Interviewer: The target is a TLDc domain-containing protein from Gammaproteobacteria: MINGPENYFPEEASYLSFPNVCSKNMCFHLVAMEYVSESNKGMKRLAVFSSDGKYIGVYSGFNELPLKSDGSSLVFPASEYGYLIDFSGGQPPSTVYIDGENFDFEKRP

The starting binder is a nanobody: QVQLQESGGGLVQAGGSLRLSCAASGSISSNYMITWYRQAPGKQREWVATMFSSGVATYASSVEGRFTLSRDNAKNTVYLQMNSLKPEDTAVYYCNLAQDFRQYWGQGTQVTVSS

Co-folded model of the target and the binder:
Amino acid sequence: MINGPENYFPEEASYLSFPNVCSKNMCFHLVAMEYVSESNKGMKRLAVFSSDGKYIGVYSGFNELPLKSDGSSLVFPASEYGYLIDFSGGQPPSTVYIDGENFDFEKRP
Amino acid sequence: QVQLQESGGGLVQAGGSLRLSCAASGSISSNYMITWYRQAPGKQREWVATMFSSGVATYASSVEGRFTLSRDNAKNTVYLQMNSLKPEDTAVYYCNLAQDFRQYWGQGTQVTVSS
Repeated sequence: MINGPENYFPEEASYLSFPNVCSKNMCFHLVAMEYVSESNKGMKRLAVFSSDGKYIGVYSGFNELPLKSDGSSLVFPASEYGYLIDFSGGQPPSTVYIDGENFDFEKRP
Repeated sequence: QVQLQESGGGLVQAGGSLRLSCAASGSISSNYMITWYRQAPGKQREWVATMFSSGVATYASSVEGRFTLSRDNAKNTVYLQMNSLKPEDTAVYYCNLAQDFRQYWGQGTQVTVSS
């Protein structure tokens, strides 16, 4: 149901859309998503869309969602063990280190 | 605090066009999303299209190429232009605004496409 091929914004989730995060001539639309249901409580994701609105992929399984952007990065709540996703390379990083854990980017096939 | 008013639904023959409007009022942040959902009788509500606050839109594959989102910032109104309508587009269409992990819903507007 969540992240089905053609359902990017299921009605049972809540959303935070960030200001576009840009590096050079590459911008991304970034949406934090949180699902709460009896079977999937607390599921937290970050969906990534290209500047023209095409779905690129998702990071899933966060303990906390990012709360703000700072130009080329999204910033998570303070942590000494990793706290941002950096888009300055012009694409979503394949793996990010947040609060001591690694999270892989699941690219749209 | 945010209110949405849909309009523009009606009865149309297959192949025809309709333009839905979603007028928003209240405290709207600079980082919002406007989404159209639809629900046909006996079916689950499905995602149709979303516009980011930048004005860029993304569409479900079933409507891409036929439906277009646009916006009039002066009126805080988002439009869904629906062309080449098919009987399977028959549904109640709902406008949704999402900001800051909150969602606001319109009342829905009926679109009926006859064959």

How does it sit?

Designer: Numbering runs sequentially along each chain, without an antibody scheme. The binder's M33 and F52 cover a hydrophobic patch around target F9 and V31. In CDR3, F101 pairs its backbone with target Y15, while framework residues meet the target loop from E6 to E11. All structures and outcomes here are computed, and none of these binders has been made or tested.

Interviewer: What does V56H do?

Designer: It is predicted to bind much worse. The CDR2 valine rests against target H29 and D52. Histidine keeps H29 and hydrogen-bonds to the target's S51 backbone, but leaves D52. The larger polar ring may fit poorly here.

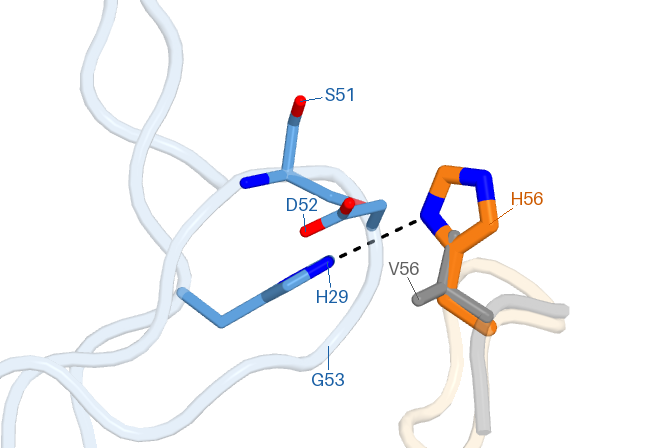
V56H near target H29, S51 and D52, with the old side chain gray, the new one orange and target residues blue. Throughout, dashed lines are the polar contacts of just the one model drawn; the discussion ignores those that don't recur across predictions.

Interviewer: And F52S?

Designer: This mutation is predicted to be severely damaging. Phenylalanine nestles among target F9, H29, V31 and F49, and with serine no reliable binding arrangement emerges. A small polar group probably leaves that patch uncovered.

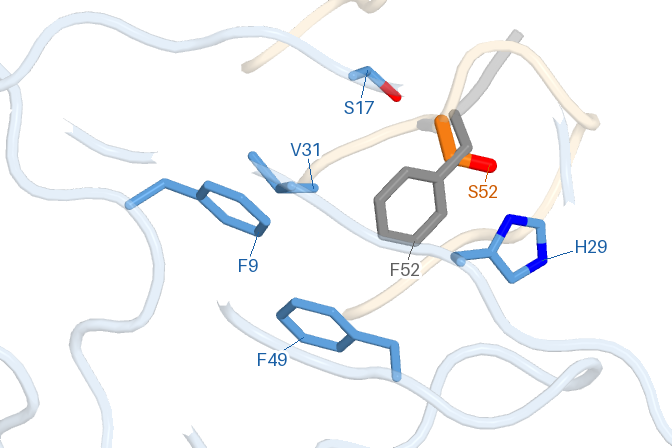
F52S laid onto the earlier design's pose, near target F9, H29, V31 and F49.

Interviewer: What about Y32Q in CDR1?

Designer: Predicted binding is far worse. Both residues only graze target S17, so the contacts don't explain it. Tyrosine may support the binder's own loop.

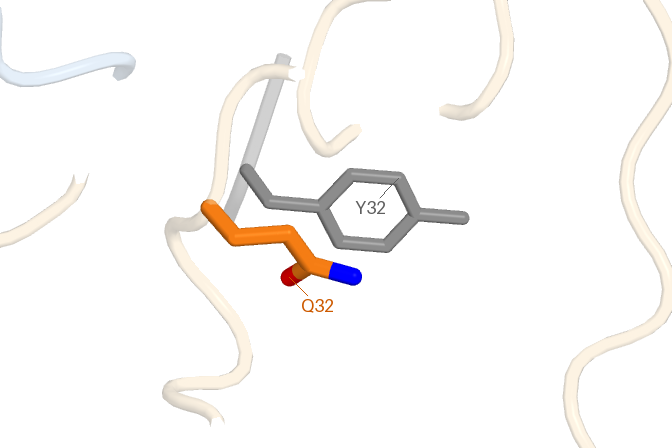
Y32Q, with no target residue close enough to draw.

Interviewer: How does Q103K fare?

Designer: It is predicted to bind better and becomes the running best. The CDR3 glutamine hydrogen-bonds to the target's A13 backbone. Lysine keeps that bond, lies against A13 and also reaches the E11 backbone. Its length and positive charge plausibly suit this acidic loop.

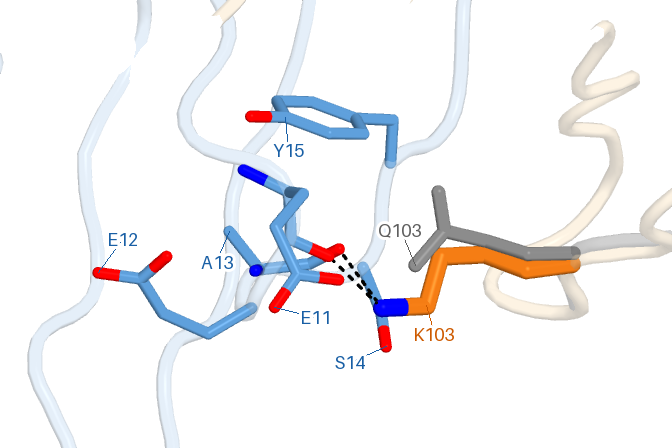
Q103K beside target E11, E12 and A13.

Interviewer: With K103 in place, what does S54T do?

Designer: Predicted binding is essentially unchanged, so serine stays. Either hydroxyl hydrogen-bonds to target H29, and the extra methyl seems to add little.

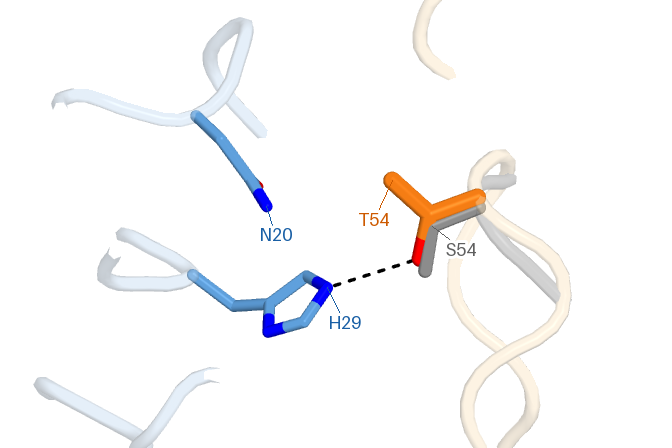
S54T near target N20 and H29.

Interviewer: And F52N/A98R/F101Y?

Designer: The mutant is predicted to bind far worse. It has no dependable pose, so its new contacts are unknown. It removes the ring covering target F9 and V31, puts bulky arginine where alanine meets target Y15, and adds a hydroxyl to the ring beside target L16. Any of these could contribute.

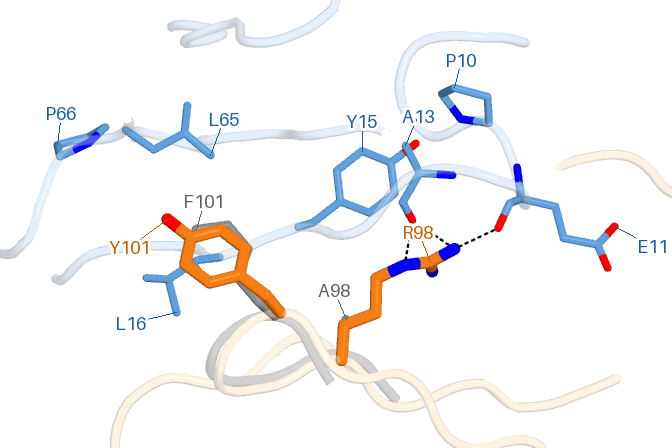
F101Y and A98R near target Y15, L16 and L65.

Interviewer: What happens with N31L/M33L/K103Q?

Designer: The combination is predicted to be tolerated, without displacing the running best. L31 touches target P19 as asparagine did. L33 keeps target Y15, S17 and V31 but loses F9, and Q103 gives up the E11 backbone bond. Since glutamine was less favorable on its own, the leucines together may compensate.

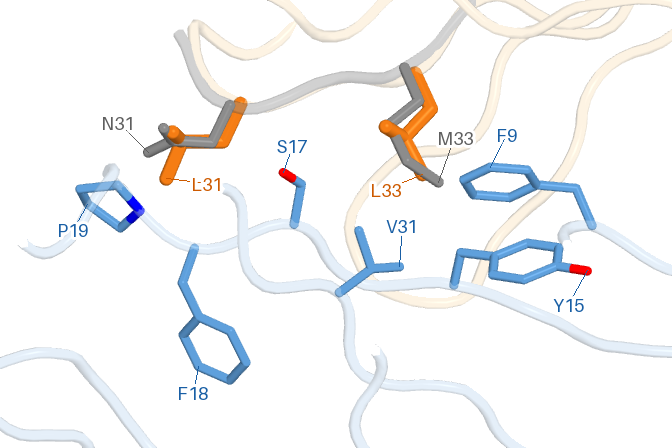
M33L and N31L near target F9, Y15, P19 and V31.

Interviewer: And F101W?

Designer: It is predicted to bind about equally well, and phenylalanine stays. Tryptophan preserves the backbone pairing with target Y15 and the contacts with S14, L16, A32, E34 and L65, and adds the target's M33. There seems to be room for a larger ring, but no reward.

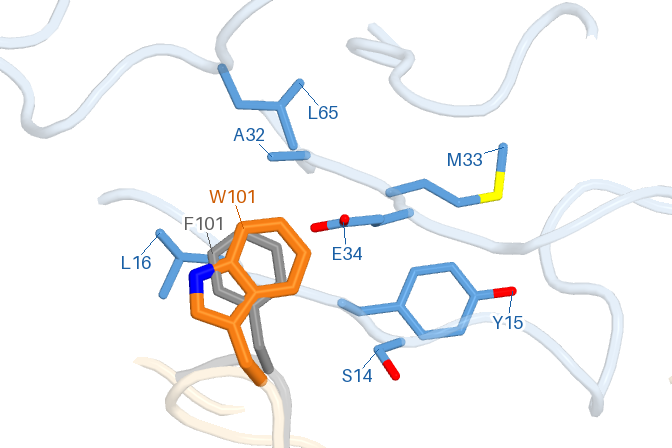
F101W among target Y15, L16, A32, M33 and L65.

Interviewer: What about S54I/T58I/F101Y?

Designer: Together they are predicted to be very damaging. The isoleucines trade hydrogen bonds to target H29 and the G53 backbone for nonpolar contact, with I58 also reaching target Y8, F9 and F49. Y101 keeps most of phenylalanine's contacts. Elsewhere, binder S61 gains a backbone bond to target P5, while V56 slips off target H29 and K103 no longer lies against A13. The lost hydrogen bonds may matter, but no mutation is isolated.

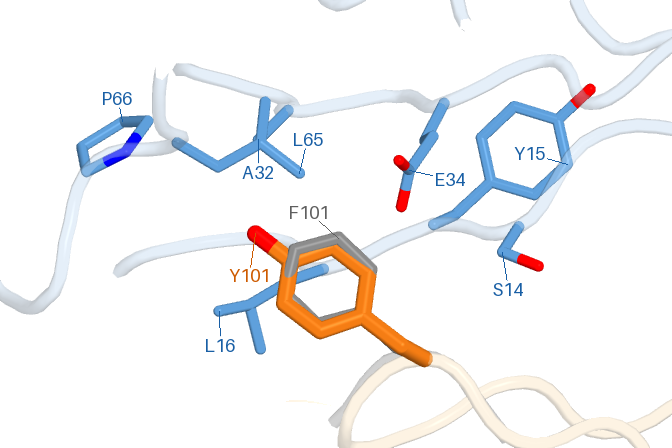
F101Y near target Y15, L16, A32 and L65.

Interviewer: How about T58L/Q99D/R102H?

Designer: Predicted binding is much worse, and the mutant finds no convincing position on the target. Leucine cannot make threonine's side-chain bond to the target's G53 backbone. Q99 and R102 only brush target Y15, but replacing them makes CDR3 more negative, possibly unwelcome on an acidic target. These effects can't be separated.

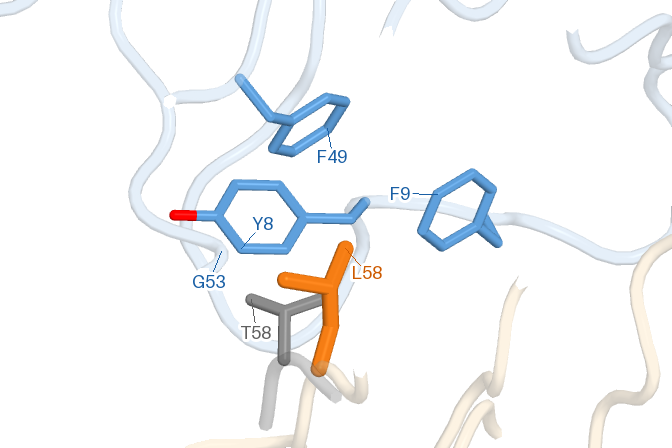
T58L near target Y8, F9, F49 and G53.

Interviewer: And F52V?

Designer: Valine is predicted to bind far worse, again without a reliable pose. Hydrophobicity alone appears insufficient: spanning target F9, H29, V31 and F49 probably takes the reach and flat face of a ring.

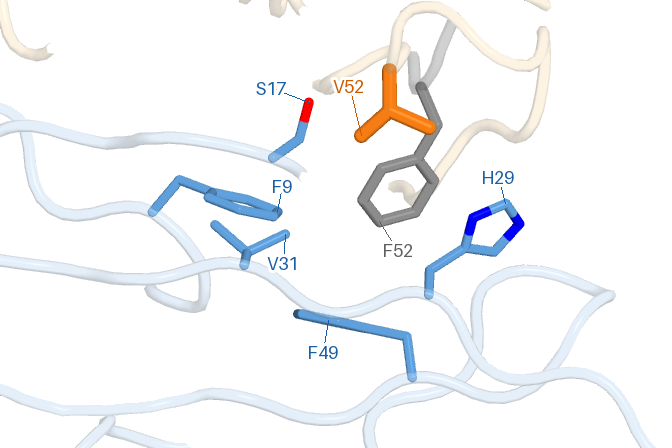
F52V near target F9, H29, V31 and F49.

Interviewer: What does Y32A/M33L/K103Q do?

Designer: This mutant is predicted to bind worse. A32 loses tyrosine's faint contact with target S17, L33 loses target F9, and Q103 loses the E11 backbone bond. The latter mutations were tolerated alongside N31L, so losing tyrosine, lacking L31, or both could explain the difference.

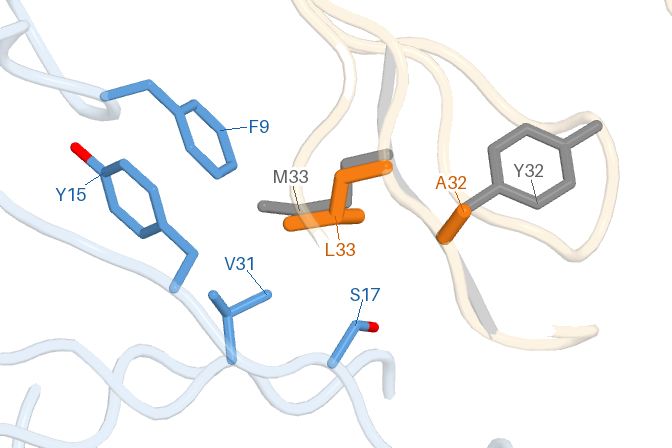
M33L and Y32A near target F9, Y15, S17 and V31.

Interviewer: And F101L?

Designer: Leucine is predicted to be tolerated, though it isn't carried forward. It loses target A32 and E34 but keeps S14, Y15, L16, L65 and the backbone pairing. Binder N31 also picks up target F18, and binder R45 forms a salt bridge with target E11. Position 101 apparently doesn't require an aromatic ring.

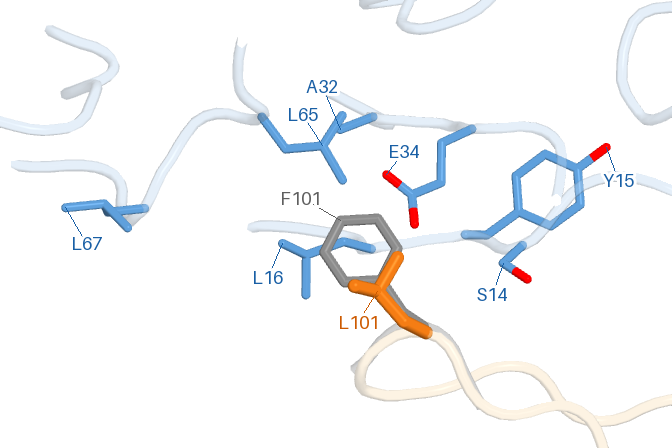
F101L near target Y15, L16 and L65.

Interviewer: What about N31E/S54N/K103N?

Designer: The set is predicted to be damaging. E31 adds target F18 to its P19 contact, and the R45 salt bridge appears. But N54 only skims target N20 and H29, losing serine's hydrogen bond, and the shorter N103 reaches the target's A13 backbone but not E11. Those losses may outweigh the gains.

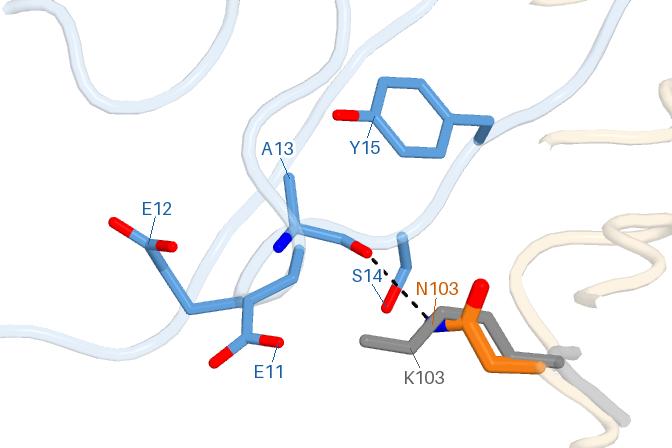
K103N beside target E11, E12 and A13.

Interviewer: How does N31L/S53P/S54D fare?

Designer: It is predicted to be advantageous, and all three mutations enter the running best. L31 stays on target P19, a natural nonpolar partner. P53 settles against target S17, where serine had no steady contact, and may stiffen CDR2. D54 keeps the hydrogen bond to target H29, lies against it and adds a bond to N20. Binder R45 bridges to target E11, though it also did so in mutants that brought no gain. The credit belongs to the group.

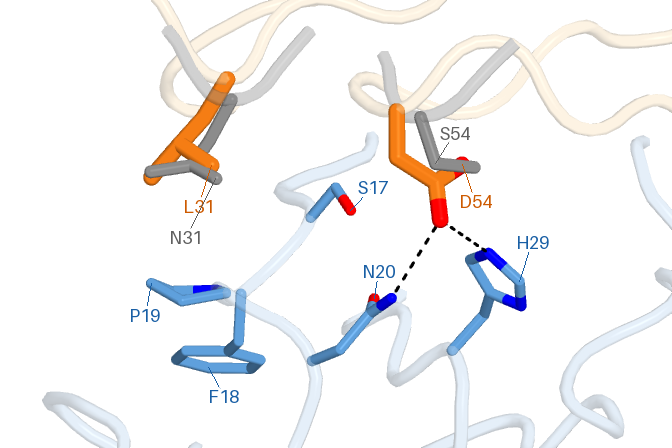
N31L and S54D near target S17, P19, N20 and H29.

Interviewer: On that design, what does F101D do?

Designer: Aspartate is predicted to bind worse. It merely grazes target S14, abandoning the contacts with Y15, L16, A32 and L65, and binder D100 takes over the backbone pairing. Binder T58 gains contact with target F9 and G53, but L31 leaves P19 and K103 loosens against A13. A short charged group probably suits this largely nonpolar site poorly.

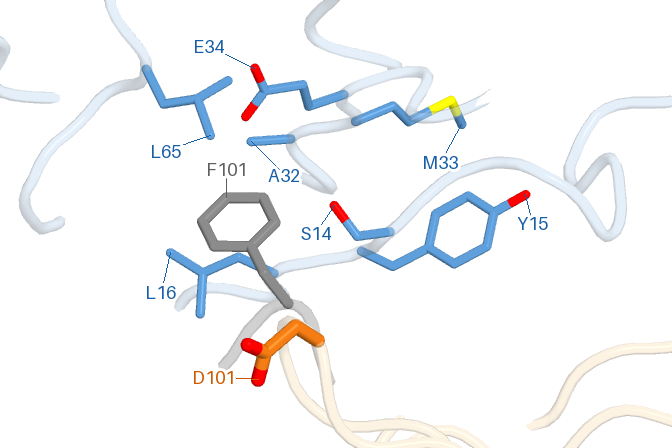
F101D near target S14, Y15, L16 and L65.

Interviewer: And L31Y/D100T/F101Y?

Designer: Predicted binding is worse. Y31 still meets target P19, and T100, like aspartate, only brushes target Y15 and L16. Y101 keeps phenylalanine's contacts and adds a backbone hydrogen bond to target S14, while binder T58 leans on target G53. The contacts don't explain the decline. Every mutant with F101Y fared worse, but it never appears alone.

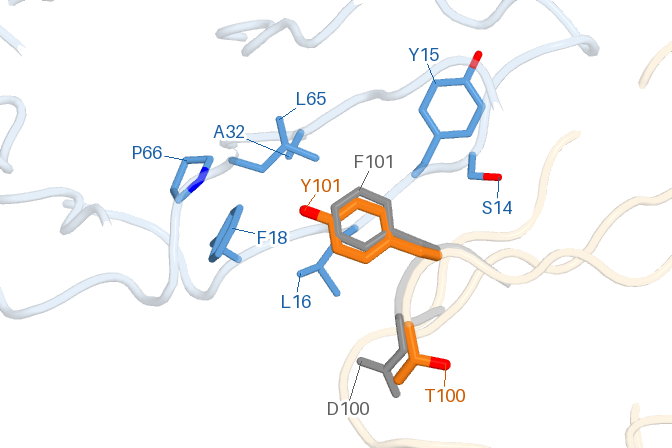
F101Y and D100T near target S14, Y15, L16 and L65.

Interviewer: Which design is best overall?

Designer: The one carrying N31L/S53P/S54D/Q103K, which is predicted to bind far better than the start, with a confidently modelled interface: QVQLQESGGGLVQAGGSLRLSCAASGSISSLYMITWYRQAPGKQREWVATMFPDGVATYASSVEGRFTLSRDNAKNTVYLQMNSLKPEDTAVYYCNLAQDFRKYWGQGTQVTVSS

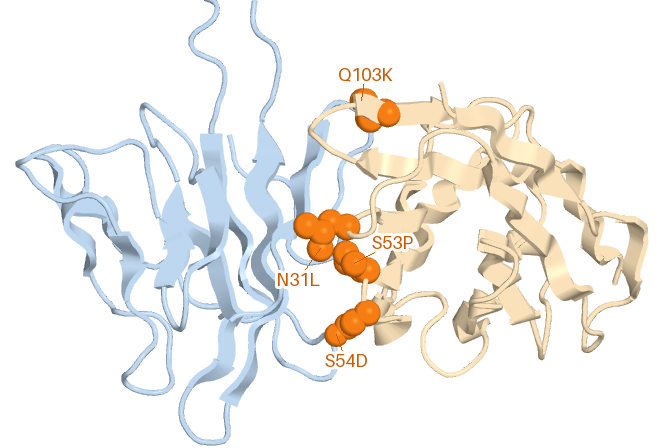
The final complex, with the target pale blue, the binder pale orange and side chains that differ from the start as orange spheres.

Interviewer: What does this target want from a binder?

Designer: The predictions favor phenylalanine at binder position 52, covering target F9, H29, V31 and F49, and a sizeable hydrophobic residue at 101, where phenylalanine, tryptophan and leucine all serve. Around these they favor lysine at 103 for the acidic loop's backbone, and L31, P53 and D54 as a set facing target S17, P19, N20 and H29. Valine at 56 and tyrosine at 32 are worth keeping, as is probably the hydrogen-bonding T58. Binder M33 and framework Y37, R45, W47 and W105 complete the modelled contact around target F9 and E11, though the framework was never varied.

The predictions argue against small side chains at 52, aspartate at 101, histidine at 56 and glutamine at 32. They also suggest caution about exchanging the hydrogen bonds at 54 and 58 for hydrophobic bulk.